# Shaping a nanobody interface against a Corynebacterium MmcQ-like protein

The target is an MmcQ-like protein from Corynebacterium, possibly a single domain of it. The site spans strands and loops that mix aromatic and methionine side chains with positively charged ones. All structures and binding changes here come from computation, not measurement.

Target sequence: MDLFRIAGEHALELPATELTHPFGAGWDVYRVKDKMFCVLSHPEENPQRVPMVIVKAIPEEGERLRARYAEITPGYHMNKVHWNSIVDGPGISENLVRDLITDSYLAVVAGLPRAKRPVDPENHGLRQFGAGF

Starting nanobody (VHH): QVQLVESGGALVQPGGSLRLSCAASGFGSYIIYTRWYRQAPGKEREWVAGIFLDTGEPSYEDSVEGRFTISRDDARNTVYLQMNSLKPEDTAVYYCAAFTTDSSGGLEDYWGQGTQVTVSS

Co-folded model of the target and the binder:
Amino acid sequence: MDLFRIAGEHALELPATELTHPFGAGWDVYRVKDKMFCVLSHPEENPQRVPMVIVKAIPEEGERLRARYAEITPGYHMNKVHWNSIVDGPGISENLVRDLITDSYLAVVAGLPRAKRPVDPENHGLRQFGAGF
Amino acid sequence: QVQLVESGGALVQPGGSLRLSCAASGFGSYIIYTRWYRQAPGKEREWVAGIFLDTGEPSYEDSVEGRFTISRDDARNTVYLQMNSLKPEDTAVYYCAAFTTDSSGGLEDYWGQGTQVTVSS
């Protein structure tokens, strides 16, 4: 699959999302209210790296994902308990990638002050577009 | 909290070299990425170089690649920017910035106060 395109398009569709480059041109960083929720390796600016999507996960869910999917490993460059890396492979579907980005976005939104939240992370409808929960 | 202190800014001649240092101190957080920005008078702040501290992987803005080298000394909690073949266009205040993470996966961004680099004849 085209992991970079699918992940970037989905991340930009989430409410109040901003694309930034705090790690330089080789990494696209998606933020909600200044908090990172999705980091992509840029294939043209970072051609030596296998394309990856780095997302936040609740620790218990992150462990279950890494146990189930060989393509999911502890977050590259990030906190290994709360962040996972996703590469393409036989176990990874487009809908799973979209769902994991949405989960990361919602986990980050849940950490925002209530007044700053662009959506209610517990009652929002965004998960209806995902493939697998 | 993390505190960043830049040092090494000076006046140098064109073609000269200079090494900037970014020393980090603080508690309860881990630095994942340290980077340098620069800002010339009347211009926007621009990203210059960065380094991931887990791997030492560097990256550079095109105009400085081959002239500048970012590196780290983990024992001193310090990141360096070696600047060679300096040009008048490199004149700016250089800022160090670091992304940190804590045990809850939170991410915070810290900035130093800046150090002046002046390249003139």

Numbering runs sequentially along each chain, without an antibody scheme. Every substitution is in the binder and is made on the template, meaning the best design so far.

## CDR1 and CDR2 at target Phe23 and His77

Phe52→Leu changes a CDR2 ring that rests against target Phe23, Trp27 and His77. The computed result is much weaker binding than the starting design. No reliable pose emerges, but leucine probably cannot cover three aromatic neighbours as a broad, flat ring does.

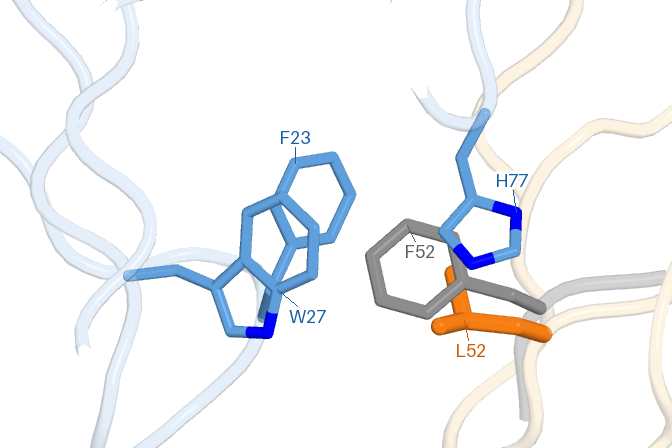
Phe52→Leu, with the old side chain gray, the new one orange, and target Phe23, Trp27 and His77 blue. In every panel, a dashed line is a polar contact in that particular model; only those that persist from model to model count as bonds in the text.

Asp54→Leu replaces a CDR2 residue that lies against target His77 and hydrogen-bonds to its side chain and backbone. This mutant shows a large loss in predicted affinity. Its placement is uncertain, though a hydrocarbon side chain could make neither bond.

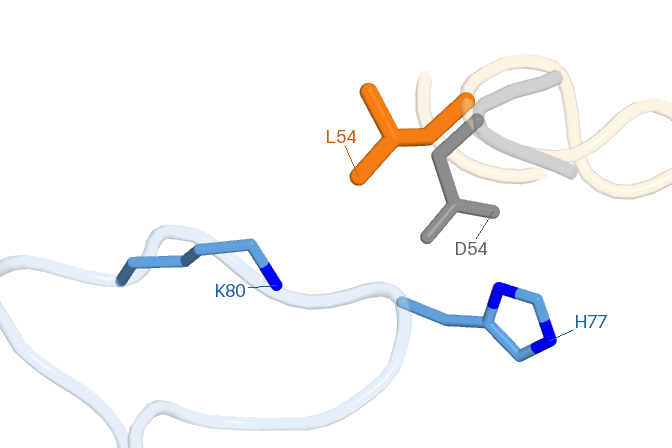
Asp54→Leu beside target His77 and Lys80.

In CDR1, Tyr33→Arg swaps out a residue that contacts target Phe23 and hydrogen-bonds to its backbone. Computationally, the mutant compares unfavorably with the template. There is no dependable structure, but a flexible cation is plausibly a poor stand-in for the ring.

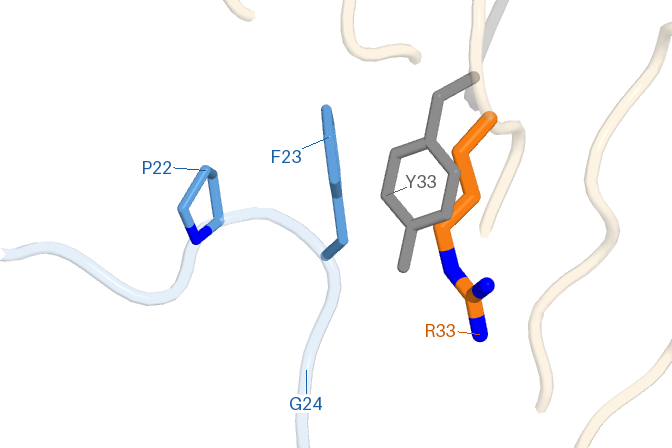
Tyr33→Arg beside target Pro22, Phe23 and Gly24.

## The CDR3 loop and its CDR2 neighbours

Gly106→Asn adds a side chain at a CDR3 position with no steady target contact. The mutant is predicted to bind far better. Asn106 hydrogen-bonds to target Lys56, and framework Trp47 gains contact with target Phe23. The amide likely helps by offering the lysine an acceptor. This becomes the template.

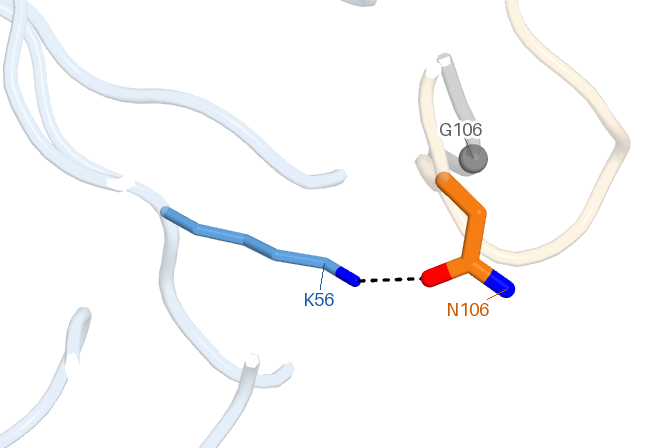
Gly106→Asn beside target Lys56.

Asp54→Gln puts a longer, neutral amide in place of the carboxylate bonded to target His77. Binding is computed to be much weaker, and the pose is unresolved. Since leucine also fares badly, polarity alone seems insufficient: aspartate's reach or charge may matter.

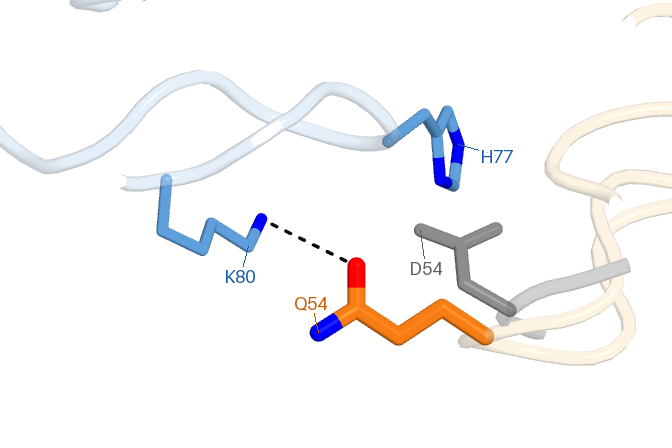
Asp54→Gln near target His77 and Lys80.

Gly105→Ile alters a CDR3 residue whose backbone hydrogen-bonds to target Trp83. Predicted affinity falls steeply. Ile105 touches target Lys56 and His82, but the backbone bond disappears, binder Leu107 leaves target Met78, and binder Trp47 leaves target Phe23. A branched side chain probably disturbs a loop shape that glycine allows.

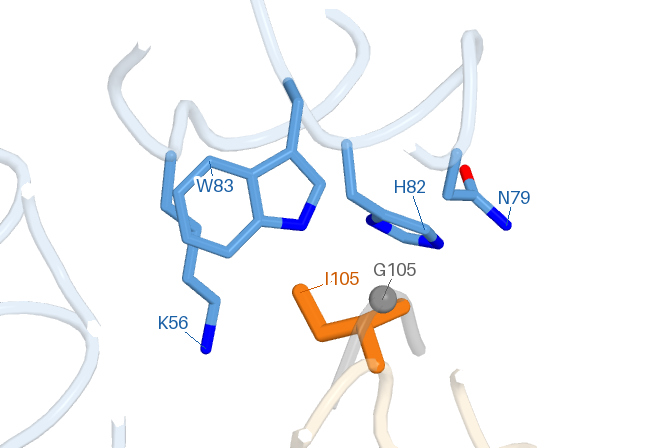
Gly105→Ile among target Lys56, Asn79, His82 and Trp83.

Phe52→Leu + Asp54→Ile + Ser103→Asn + Gly105→Leu changes two partners of target His77, a serine grazing target His82, and the glycine bonded to target Trp83. In the computation, it compares very poorly with the template and has no trustworthy pose. Phe52→Leu is damaging alone, and positions 54 and 105 are sensitive, but the blame cannot be divided.

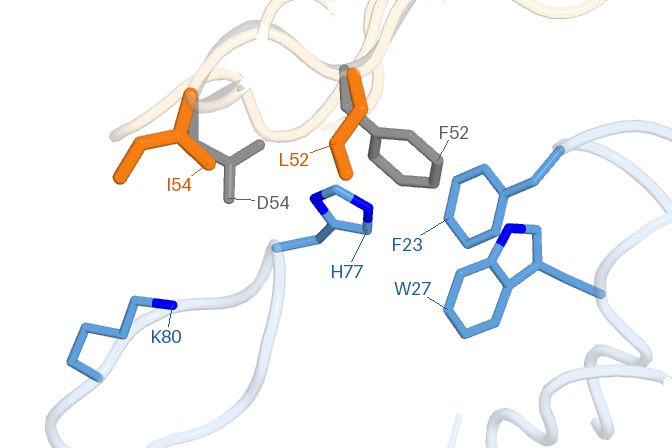
Phe52→Leu + Asp54→Ile laid onto the template's pose, with target Phe23, Trp27, His77 and Lys80.

Leu107→Tyr enlarges a CDR3 side chain nestled against target Met36, Met78 and Trp83. The mutant is expected to bind about as well as the template. Tyrosine keeps those contacts and bonds to the backbone of target Asn79, while binder Arg35 engages target Pro22. However, CDR2 loses its bond to the target's His77 backbone and its Thr55 contact with target Tyr76. The changes may cancel, and the template keeps leucine.

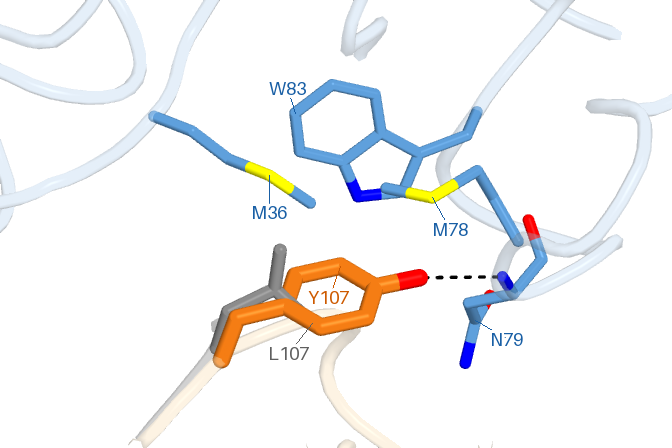
Leu107→Tyr among target Met36, Met78, Asn79 and Trp83.

## Position 33 and the target's Pro22–Gly24 loop

Tyr33→Leu trades the ring lying against target Phe23 for an aliphatic group. The calculation gives much weaker binding. Leu33 still reaches Phe23, but the pose shifts: binder Trp47 and Phe52 both lose that residue, and Trp47 also loses target Gly24. New contacts elsewhere, including a bond from binder Glu57 to target Tyr76, apparently do not compensate.

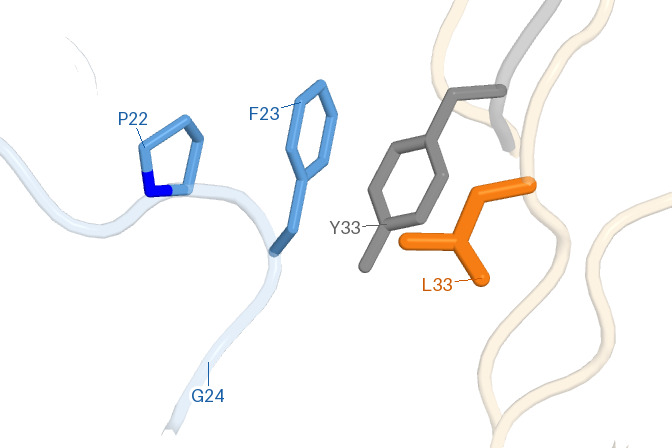
Tyr33→Leu facing target Pro22, Phe23 and Gly24.

Tyr33→Ile puts a β-branched side chain at the same contact with target Phe23. The predicted affinity loss is large. That contact survives and binder Arg35 bonds to the backbone of target Pro22, yet binder Trp47 again loses target Phe23 and Gly24. A ring at position 33 may support neighbouring contacts in a way that hydrophobicity alone cannot.

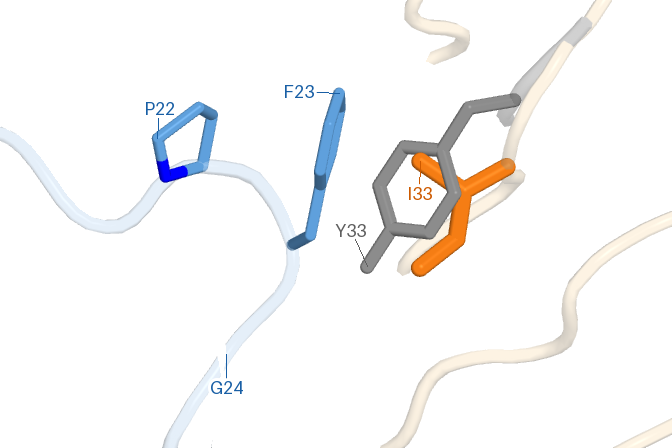
Tyr33→Ile facing target Pro22, Phe23 and Gly24.

## Around target His77 and Lys56

Asp54→Thr + Thr55→Leu + Asp102→Leu + Asn106→Trp alters CDR2 contacts with target Tyr76 and His77, a faint contact with target Asn79, and the bond to target Lys56. Computationally, it falls far short of the template. No pose is reliable. Removing the hydrogen-bonding groups of Asp54 and Asn106 is a plausible cause, though no substitution is isolated.

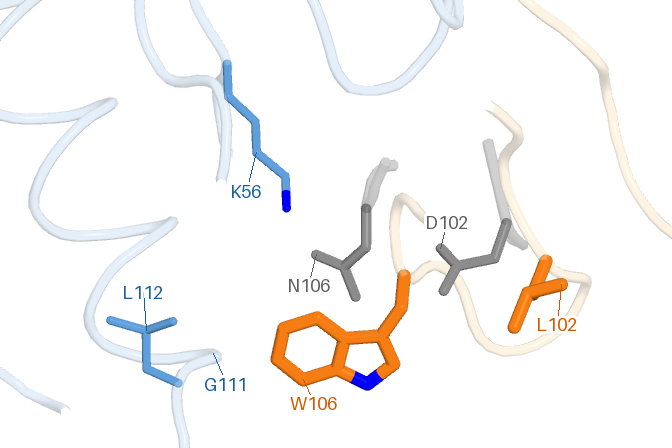
Asn106→Trp + Asp102→Leu laid onto the template's pose, with target Lys56, Gly111 and Leu112.

Phe52→Trp widens the ring that meets target Phe23, Trp27 and His77. The mutant is predicted to bind better. Trp52 keeps the same partners, and binder Arg35 gains packing and a hydrogen bond at target Pro22, although binder Asp54 loses its bond to the target's His77 backbone. More aromatic surface probably fills this patch better, consistent with leucine's poor showing. Trp52 joins Asn106 in the template.

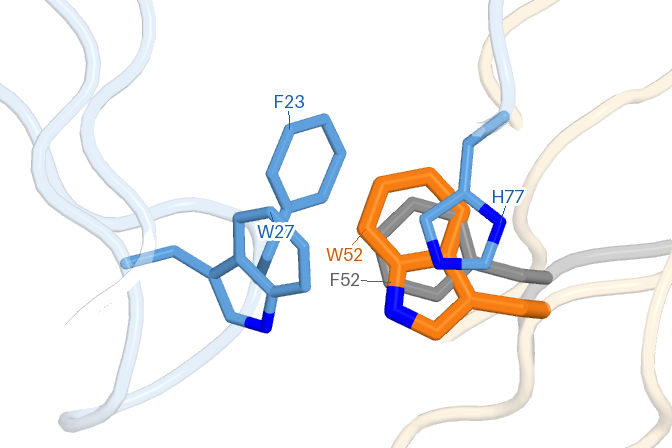
Phe52→Trp against target Phe23, Trp27 and His77.

Trp52→His + Glu57→Val + Ser104→Asn + Gly105→Tyr changes that ring, a salt bridge to target Arg49, a serine brushing target Lys56 and His82, and the glycine bonded to target Trp83. Computed binding is much weaker, with no settled pose. A smaller, more polar ring at 52 and bulk at 105 are both suspects, given the single mutants.

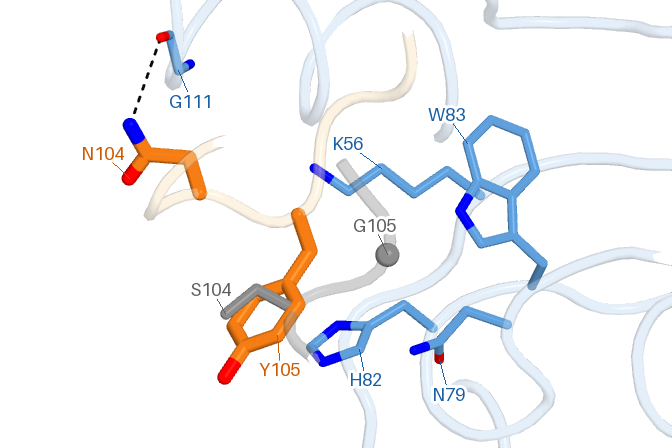
Gly105→Tyr + Ser104→Asn near target Lys56, Asn79, His82 and Trp83.

## CDR3 along target Arg31, Met36 and Asn79

Tyr33→Phe + Thr101→Leu + Ser103→Gly + Leu107→Thr spans CDR1 and CDR3. In this template, Tyr33 contacts target Phe23 and bonds to its backbone, Thr101 and Ser103 skim target Asn79 (Ser103 also His82), and Leu107 covers target Met36, Met78 and Trp83. The mutant gains predicted affinity.

Phe33 retains the ring contact. Leu101 now lies against target Met78, Asn79 and Trp83, while Thr107 touches target Met36 and bonds to its backbone. Elsewhere, binder Ile32 meets target Met78, the binder's Ser104 backbone bonds to target Lys56, and binder Asp109 pairs with target Arg31, though the salt bridge to target Arg49 is lost. Leu101 may take over packing from position 107, but the credit belongs to the set. All four enter the template.

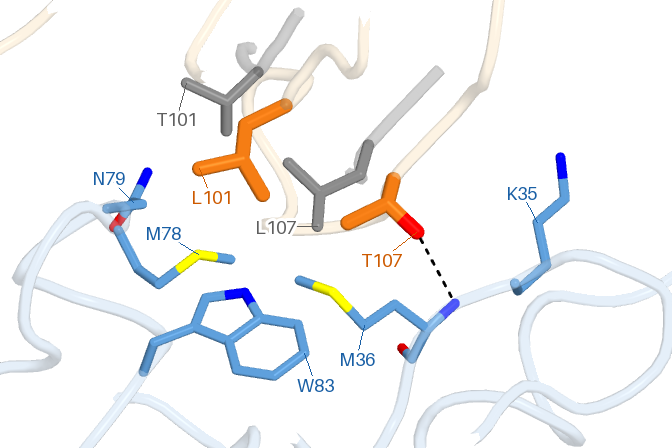
Leu107→Thr + Thr101→Leu with target Lys35, Met36, Met78, Asn79 and Trp83.

Asp109→Arg reverses the charge of the CDR3 residue salt-bridged to target Arg31. As modelled, it compares very unfavorably with the template. Arg109 sits near that arginine, and binder Phe99 loses contact with target Arg31 and Met36. Replacing attraction with repulsion likely outweighs new hydrogen bonds to target Tyr76 and Lys35.

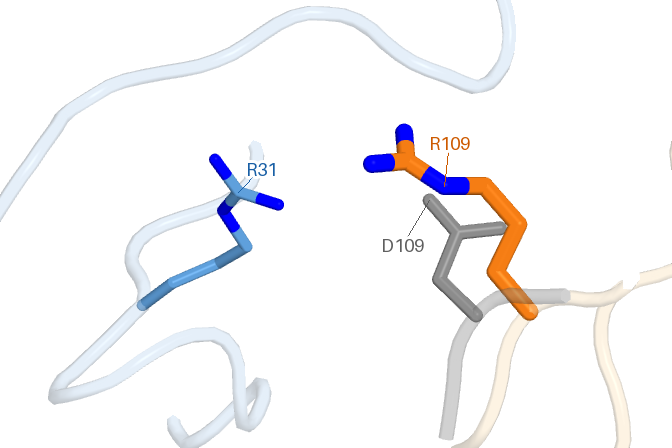
Asp109→Arg beside target Arg31.

Asp102→Tyr replaces a CDR3 residue that only grazes target Asn79. The mutant is expected to bind worse. Tyrosine is just as peripheral, while binder Glu57 regains target Arg49 and the binder's Gly103 backbone bonds to target His82. These contacts do not explain the loss, and Asp102 stays.

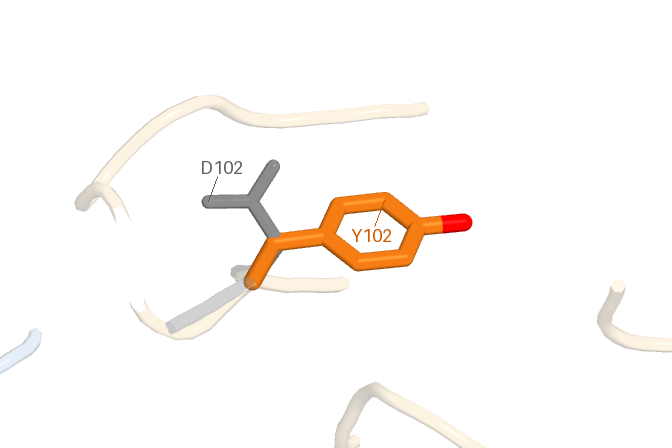
Asp102→Tyr, with no target residue close enough to be drawn.

## The whole interface

The best design carries Tyr33→Phe + Phe52→Trp + Thr101→Leu + Ser103→Gly + Gly106→Asn + Leu107→Thr. It is predicted to bind far better than the start, with a confidently modelled interface.

Final sequence: QVQLVESGGALVQPGGSLRLSCAASGFGSYIIFTRWYRQAPGKEREWVAGIWLDTGEPSYEDSVEGRFTISRDDARNTVYLQMNSLKPEDTAVYYCAAFTLDGSGNTEDYWGQGTQVTVSS

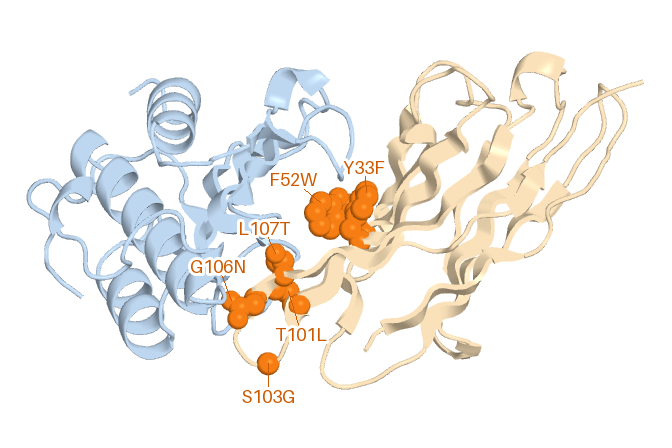
The final complex, with the target pale blue, the binder pale orange, and side chains that differ from the start as orange spheres.

The predictions favor aromatic rings around target Phe23: phenylalanine or tyrosine at binder position 33, and tryptophan at 52, which also meets target Trp27 and His77. They favor specific polar partners too, with binder Asp54 at target His77, Asn106 at target Lys56 and Asp109 at target Arg31. Binder Glu108 also pairs with target Lys35, though it is never varied.

In CDR3, they favor Gly105, with its backbone bond to target Trp83, and hydrophobic cover for target Met78 and Trp83. Leu101 supplies that cover alongside Thr107 at target Met36, an arrangement tested only within a larger set.

On the same predicted evidence, avoid non-aromatic residues at 33 or 52, leucine or glutamine at 54, bulk at 105, tyrosine at 102 and positive charge at 109.